Target, the lipopolysaccharide core heptose(II) kinase RfaY from Helicobacter sp. UBA3407 (possibly one domain of it): MLEYIEGECISNIILNDEIKTKIKAKVEELHRHNMVMGDIQTSNFILSHGEIRIIDCSGKYPNAYRKAEDRFNLWNRLGIAPTTTDFYCFLVSYEKFLKQQIRLLKRKILYKINPLHLAK

Starting design, an 80-residue minibinder: MSLLEKIKKRAESTGLLSPEMLLFLRFFEFLEEVYRRAGERQRKKLRFYKEYLAYVAEQYLREREREREREKKKKKKKKK

Folding the sequences together gives this model.
């Protein structure tokens, strides 16, 4: 990658539709090559010379569920609607929803036991 | 009519009630029930899931409808 001169992390810019489309296309390209990103956040993308580059990818074994997690996180973290949808998109959403409900229940139980300690 | 009710009626009227779609509709119903019981703080967090699931369901139904149209065209061609 000798032509890398400079780039700006997308956490420092306003994401317009053109940039969002390029980010989505880059993640879709990753999935077509049987890879997953895993950590979708603005700090892992660079805008350089009008092109989107990914700084870091997951070393995790790729599968359809993890690709669907990337798509979920594109919407959740960056507001980017996925083009590809399948049943794994539903399963990811269900897992994330259940985890949120379990976290809420754990907080209610801990608050009931030690309300003053958790309130701080 | 809620978005969930629209999706359910569309799936029922078109006959696109695969086992996957039935599971999805059950999840939608549970999510809507949790949303109705939630306070405003929790509803704010839940809106993301509702929006995402509605989008995914709409795209899934659109693709299944396209498949059904292609199969209808094959049947018309055979009847000639």
């Amino acid at each position: 990658m000798l032509e890398y001169i400079e780039g700006e992390c997308i956490s420092n810019i306003i994401l317009n539709d053109e940039i969002k489309t390029k980010i989505k296309a880059k993640v879709e390209e990753l999935h077509r090559h049987n890879m997953v990103m895993g950590d979708i956040q603005t700090s892992n993308f660079i805008l350089s010379h009008g092109e989107i580059r990914i700084i870091d990818c997951s070393g995790k074994y790729p599968n359809a569920y993890r690709k669907a997690e990337d798509r979920f996180n594109l919407w959740n973290r960056l507001g980017i609607a996925p083009t590809t949808t399948d049943f794994y998109c539903f399963l990811v959403s269900y897992e994330k929803f259940l985890k949120q409900q379990i976290r809420l229940l754990k907080r209610k139980i801990l608050y009931k036991i030690n309300p003053l300690h958790l309130a701080k | 009519m809620s978005l969930l009710e629209k999706i359910k009626k569309r799936a029922e009227s078109t006959g696109l009630l695969s086992p996957e779609m039935l599971l999805f509709l059950r999840f939608f119903e549970f999510l809507e029930e949790v949303y109705r019981r939630a306070g405003e703080r929790q509803r704010k967090k839940l809106r993301f899931y509702k929006e995402y699931l509605a989008y995914v369901a709409e795209q899934y139904l659109r693709e299944r409808e396209r498949e059904r149209e292609r199969e209808k065209k094959k049947k018309k061609k055979k009847k000639k």

The site on the target is largely helical and rich in aromatic residues. Phe72, Trp75 and Asn76 lie on one helical stretch, a loop runs from Ala81 to Asp86, and the helix after it presents Phe87, Phe90, Ser93, Tyr94, Lys96 and Phe97. The binder meets this surface with its second and third helices. All structures and changes in binding described here are computed, not measured.

## Variant 1: position 49

The predicted outcome of arginine in place of Tyr49, in the binder's third helix, is a gain in binding. Tyrosine lies against target Phe72, Lys96 and Phe97 and hydrogen-bonds to the Lys96 backbone. Arginine leaves the two rings, stays with Lys96 and adds a hydrogen bond to target Gln100. Its long, polar side chain may suit this spot, despite the like charge of target Arg103 nearby. The change is kept.

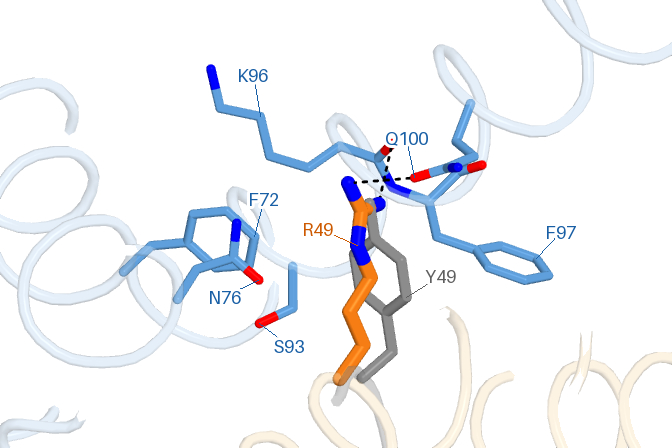
Arginine in place of Tyr49 near target Phe72, Lys96, Phe97 and Gln100, with the old side chain gray, the new one orange and target residues blue. Only one of the repeated predictions is pictured each time, with dashes for its possible hydrogen bonds; only those that persist from model to model count as bonds in the text.

## Variant 2: positions 31 and 55

With phenylalanine in place of Leu31 and histidine in place of Tyr55, the binder is predicted to fall far short of the best design so far. Leu31 touches target Phe97, while Tyr55 covers target Trp75, Ala81 and Pro82 and hydrogen-bonds to the Pro82 backbone. The variant yields no reliable complex, so neither change can be singled out. Both are dropped.

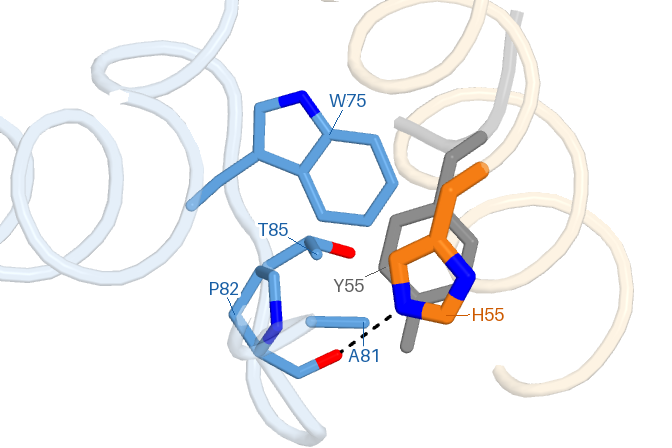
Histidine in place of Tyr55, with target Trp75, Ala81 and Pro82.

## Variant 3: position 55

In modelled binding, the variant with methionine in place of Tyr55 is improved. Methionine stays against target Trp75 and Pro82 but gives up Ala81 and the hydrogen bond. Meanwhile, binder Glu51 reaches Trp75, and binder Tyr52 meets target Arg71 and Ser93. A slimmer, flexible side chain may let its neighbors settle closer. Met55 is carried forward.

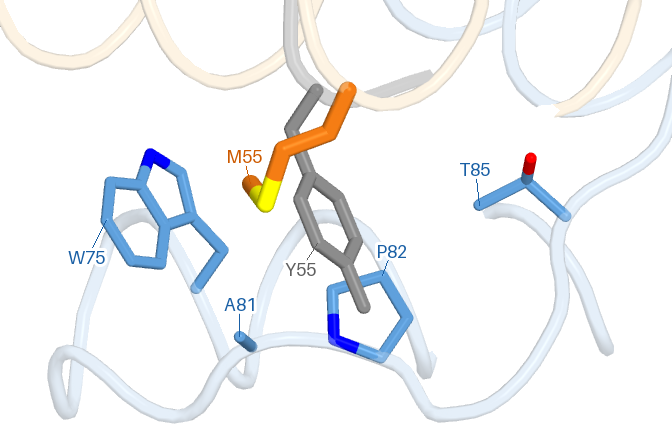
Methionine in place of Tyr55, with target Trp75, Ala81 and Pro82.

## Variant 4: position 63

Lysine in place of Glu63 neither helps nor hurts computed binding. The glutamate, farther along the third helix, has no consistent partner, and lysine only grazes target Thr85. The position seems too peripheral for a charge reversal to matter, and Glu63 stays.

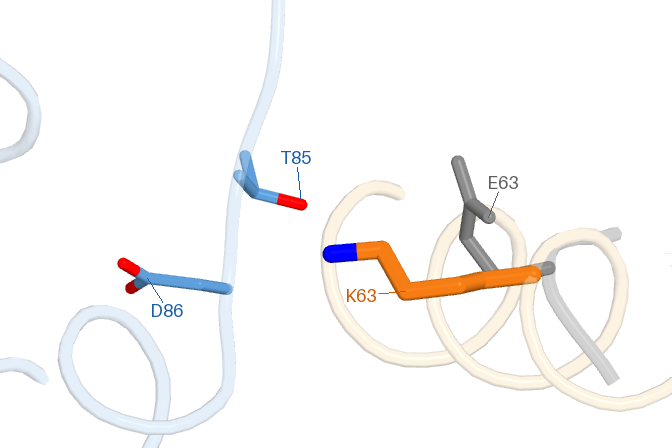
Lysine in place of Glu63, with target Thr85 and Asp86.

## Variant 5: positions 23 and 24

With alanine in place of Leu23 and methionine in place of Phe24, predicted binding improves. These second-helix positions keep their partners: target Phe90 for residue 23, and target Phe87 and Phe90 for residue 24. Less bulk may fit better against those rings, but the contacts do not explain the gain or show which change supplies it. Both are kept.

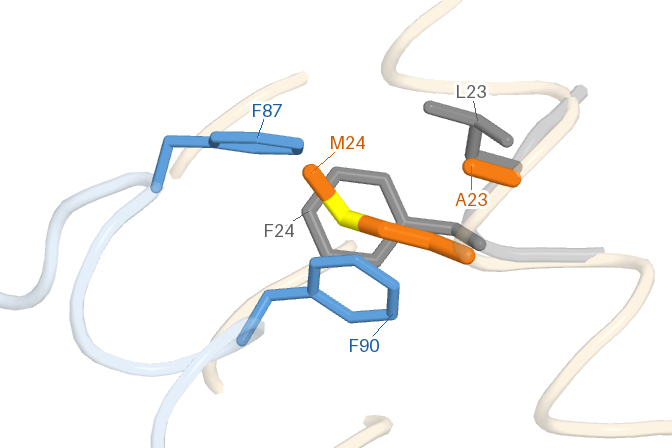
Alanine in place of Leu23 and methionine in place of Phe24, with target Phe87 and Phe90.

## Variant 6: positions 34 and 51

Given leucine in place of Val34 and serine in place of Glu51, the binder's hold is expected to loosen sharply. Residue 34 still touches target Phe97, and residue 51 still touches target Trp75. However, binder Leu46 loses Phe97, Phe27 loses target Ser93, and the Phe48 backbone loses a hydrogen bond to Trp75. The larger leucine may crowd its neighbors, though the serine could also be responsible. Neither is kept.

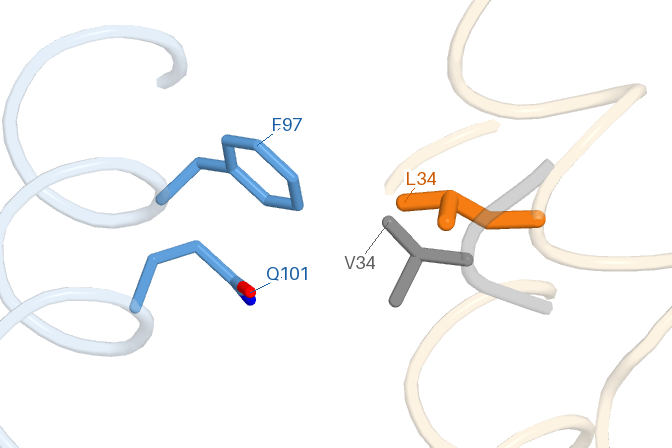
Leucine in place of Val34, with target Phe97 and Gln101.

## Variant 7: positions 48 and 52

The predicted outcome of arginine in place of both Phe48 and Tyr52 is a large loss of binding. Phe48 rests on target Trp75 and Asn76. Tyr52 sits among target Arg71, Phe72, Trp75, Pro82, Cys89 and Ser93, hydrogen-bonding to the Phe72 backbone. No dependable binding arrangement emerges for the variant. Charged groups plausibly fit this largely nonpolar region poorly, and both changes are dropped.

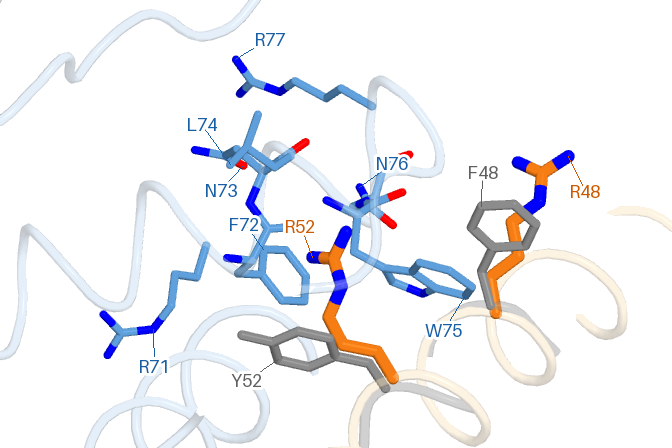
Arginine in place of Phe48 and Tyr52, laid onto the earlier design's pose near target Arg71, Phe72, Trp75 and Asn76.

## Variant 8: positions 24, 42 and 48

With tryptophan in place of Met24, glycine in place of Gln42 and histidine in place of Phe48, the modelled binder badly underperforms the best design so far. Gln42 only brushes target Leu104, while the other two face Phe87 and Phe90, and Trp75 and Asn76, respectively. The variant's placement is uncertain. Tryptophan's bulk, glycine's tendency to weaken helices or histidine's polarity could each contribute. None is kept.

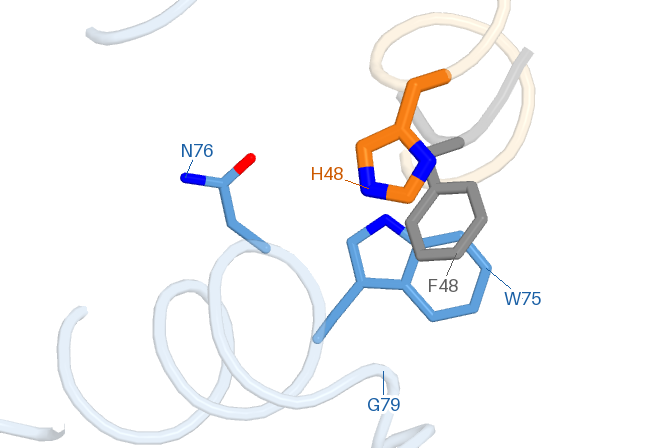
Histidine in place of Phe48, with target Trp75, Asn76 and Gly79.

## Variant 9: positions 20 and 48

In predicted binding, the variant with glycine in place of Glu20 and lysine in place of Phe48 is severely impaired. Glycine loses the glutamate's contact with target Phe87. Lysine stays against target Trp75 and Asn76, but a hydrogen bond to the Asn76 backbone replaces the one to Trp75. The binder shifts, and its Ala23 and Phe27 leave target Phe90. Either change could cause this movement, and both are dropped.

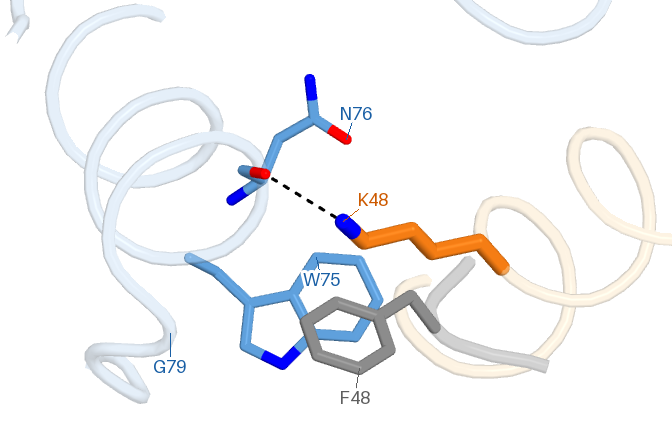
Lysine in place of Phe48, with target Trp75, Asn76 and Gly79.

## Variant 10: position 52

Lysine in place of Tyr52 greatly hurts computed binding, and no credible complex remains. This single change removes the ring from the pocket lined by target Phe72, Trp75, Pro82 and Cys89. A thin, charged chain probably cannot fill that space, and it would also face the positive charge of target Arg71. Tyr52 stays.

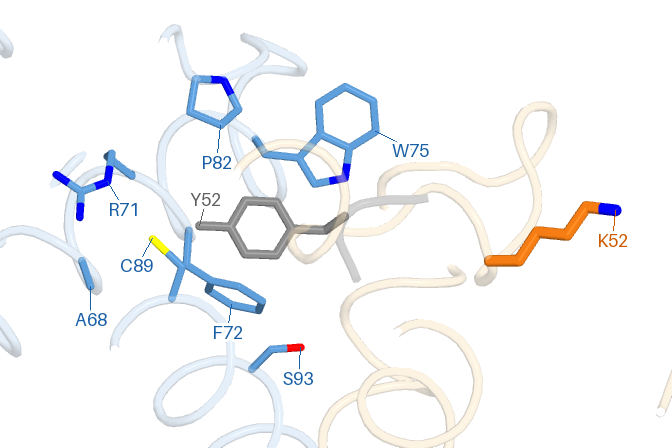
Lysine in place of Tyr52, laid onto the earlier design's pose among target Arg71, Phe72, Trp75, Pro82 and Cys89.

## Variant 11: positions 27 and 56

With serine in place of Phe27 and alanine in place of Val56, predicted binding deteriorates steeply. Phe27 spans target Phe90, Ser93, Tyr94 and Phe97, and Val56 meets target Thr85, Cys89 and Phe90. The variant has no well-defined position on the target. Shrinking both side chains likely leaves gaps around Phe90, though their separate effects are unknown. Neither change is kept.

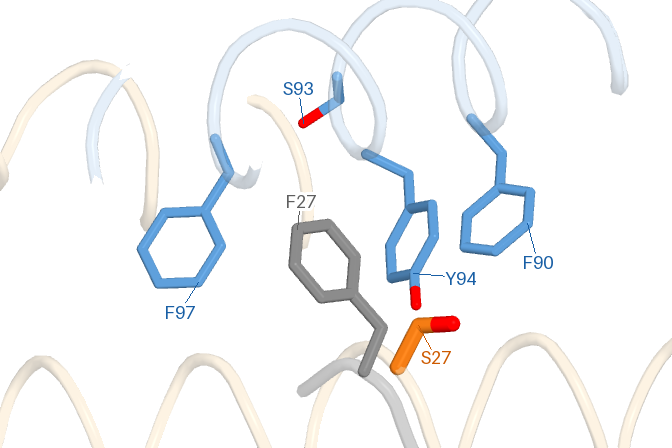
Serine in place of Phe27, laid onto the earlier design's pose beside target Phe90, Ser93, Tyr94 and Phe97.

## Variant 12: position 24

Given leucine in place of Met24, the binder's hold is expected to loosen greatly. Methionine lies against target Phe87 and Phe90, whereas the leucine variant cannot be placed reliably. Both residues are nonpolar and similar in size, so shape may be the issue: branched leucine may fit these rings less well than flexible methionine or the original flat phenylalanine. Met24 stays.

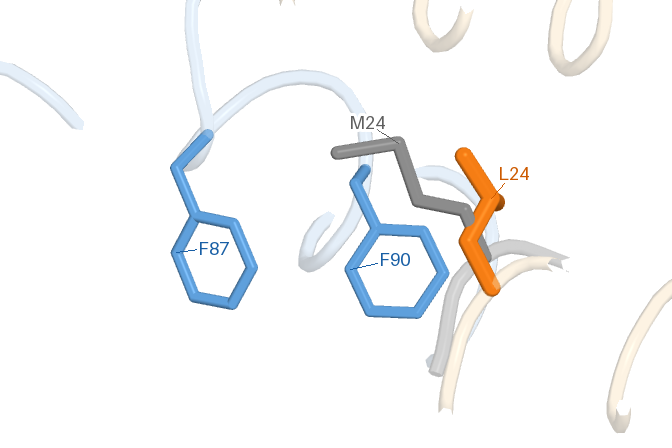
Leucine in place of Met24, with target Phe87 and Phe90.

## Variant 13: positions 23 and 56

The predicted outcome of tyrosine in place of Ala23 and leucine in place of Val56 is a large loss of binding. Both original residues touch target Phe90, and the variant gives no trustworthy complex. Added bulk at either position may hold the helices away from that ring. Both changes are dropped.

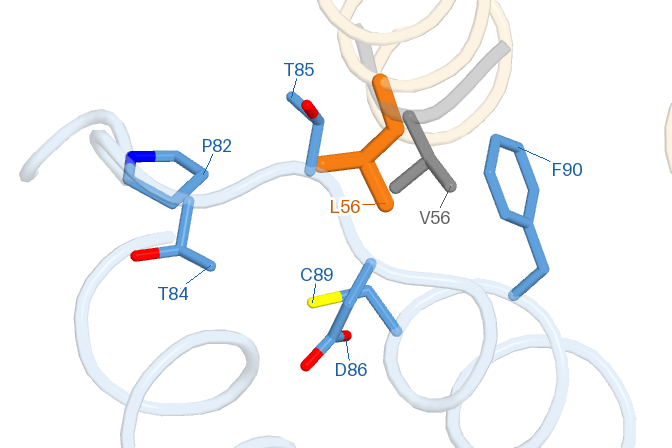
Leucine in place of Val56, with target Thr85, Cys89 and Phe90.

## Variant 14: positions 30, 48 and 52

With leucine in place of Phe30, asparagine in place of Phe48 and phenylalanine in place of Tyr52, the binder is predicted to outbind the best design so far. Leu30 maintains the contact with target Phe97. Asn48 gives up packing against target Trp75 and Asn76 but retains its backbone hydrogen bond to Trp75. Phe52 keeps the tyrosine's pocket contacts without the hydrogen bond to target Phe72, suggesting that the ring matters more than the hydroxyl. No one change can be credited, and all three are carried forward.

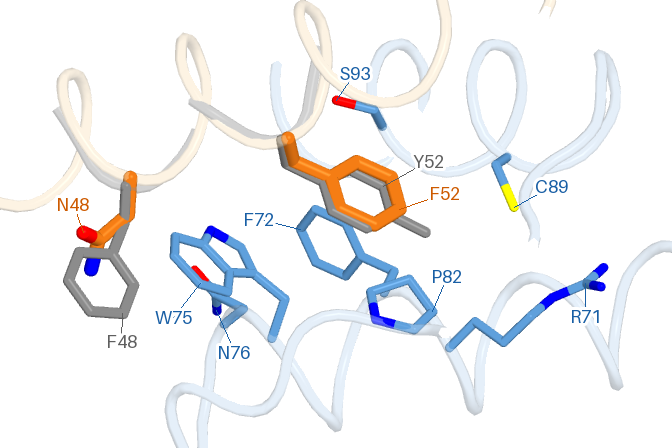
Asparagine in place of Phe48 and phenylalanine in place of Tyr52, with target Arg71, Phe72, Trp75, Asn76 and Pro82.

## Variant 15: position 49

In modelled binding, the variant with aspartate in place of Arg49 is heavily impaired. Arginine at this stage lies along target Lys96 and Phe97, and aspartate leaves the complex unresolved. Although a negative charge might seem suited to a neighboring lysine, aspartate probably lacks the reach and packing surface that arginine and tyrosine offer. Arg49 stays.

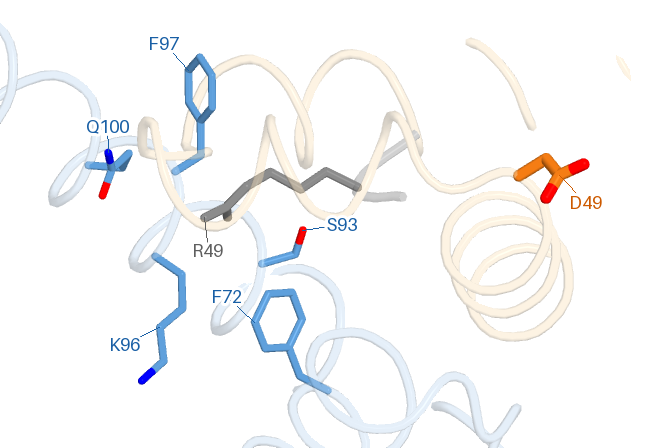
Aspartate in place of Arg49, laid onto the earlier design's pose near target Lys96, Phe97 and Gln100.

## Variant 16: position 63

Lysine in place of Glu63, now on the updated design, neither helps nor hurts computed binding. Here glutamate skims target Thr85 and lysine finds no lasting partner, again consistent with a position at the margin. The change is not kept.

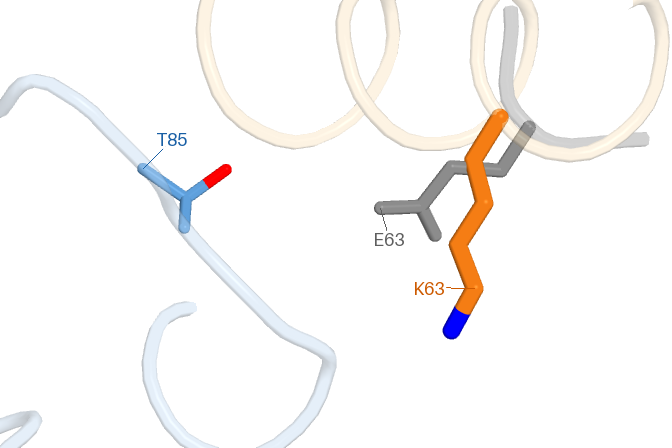
Lysine in place of Glu63, with target Thr85.

## Variant 17: positions 12, 55 and 68

With glutamine in place of Glu12, tyrosine in place of Met55 and glutamine in place of Arg68, predicted binding deteriorates sharply, and the binder's placement becomes unreliable. Of the three original residues, only Met55 consistently touches the target, at Trp75 and Ala81. The restored tyrosine is the likeliest cause, in line with variant 3, but the glutamines could affect the binder's own helices. None is kept.

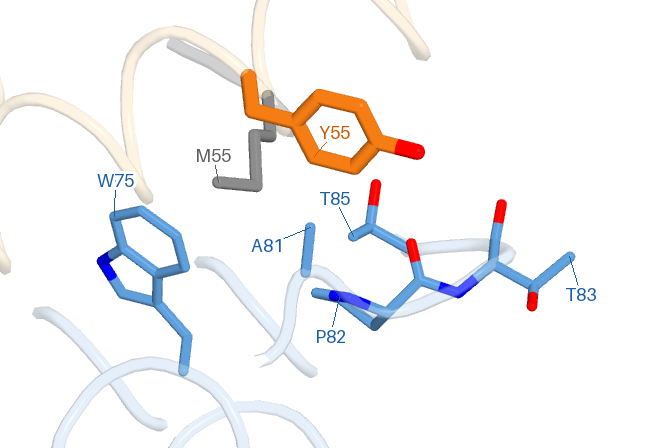
Tyrosine in place of Met55, laid onto the earlier design's pose near target Trp75, Ala81 and Pro82.

## Variant 18: position 27

Given histidine in place of Phe27, the binder's hold is expected to stay about the same. Histidine preserves the contacts with target Phe90, Ser93, Tyr94 and Phe97 and adds a hydrogen bond to Ser93, while binder Leu46 and Arg49 lose Phe97. The new bond may offset weaker nonpolar packing. Phe27 stays.

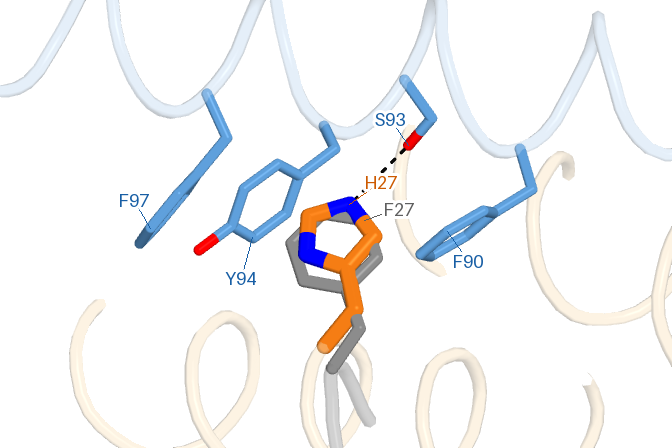
Histidine in place of Phe27, with target Phe90, Ser93, Tyr94 and Phe97.

## The resulting design

The best design overall is variant 14: MSLLEKIKKRAESTGLLSPEMLAMLRFFELLEEVYRRAGERQRKKLRNRKEFLAMVAEQYLREREREREREKKKKKKKKK

It differs from the start at Ala23, Met24, Leu30, Asn48, Arg49, Phe52 and Met55. Its interface is modelled with confidence, and it is predicted to bind far better than the starting design.

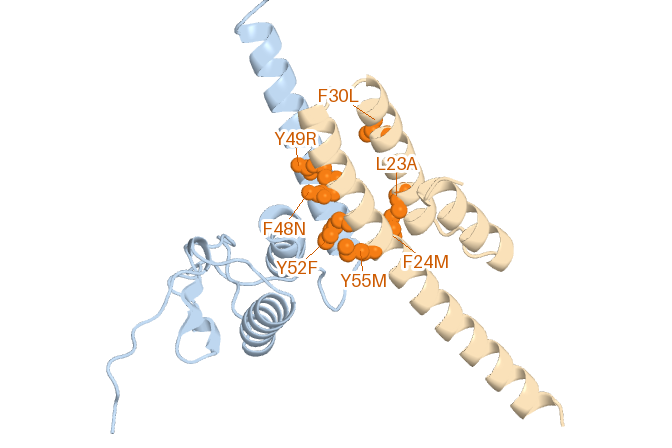
The whole final complex, with the target pale blue, the binder pale orange and side chains that differ from the start as orange spheres.

## What the target wants from a binder

The predictions favor close, mostly nonpolar packing. On the binder's third helix, position 52 needs an uncharged aromatic ring for the pocket around target Phe72, Trp75 and Pro82. Position 55 does best with methionine against Trp75, and position 49 with a long side chain, preferably arginine, along Lys96. Position 48 accepts asparagine, with its backbone bonding to Trp75, and position 63 takes either charge.

On the second helix, the predictions favor methionine at 24 with alanine at 23 against target Phe87 and Phe90, and a flat ring, phenylalanine or histidine, at 27. Aliphatic residues at 30, 31 and 34 cover target Phe97.

The clearest changes to avoid are lysine at 52, aspartate at 49 and leucine at 24, each predicted to be very damaging alone. Arginine, lysine or histidine at 48, extra bulk at 23, 31 or 34, and a larger or smaller replacement for Val56 also call for caution, although these appear only alongside other changes.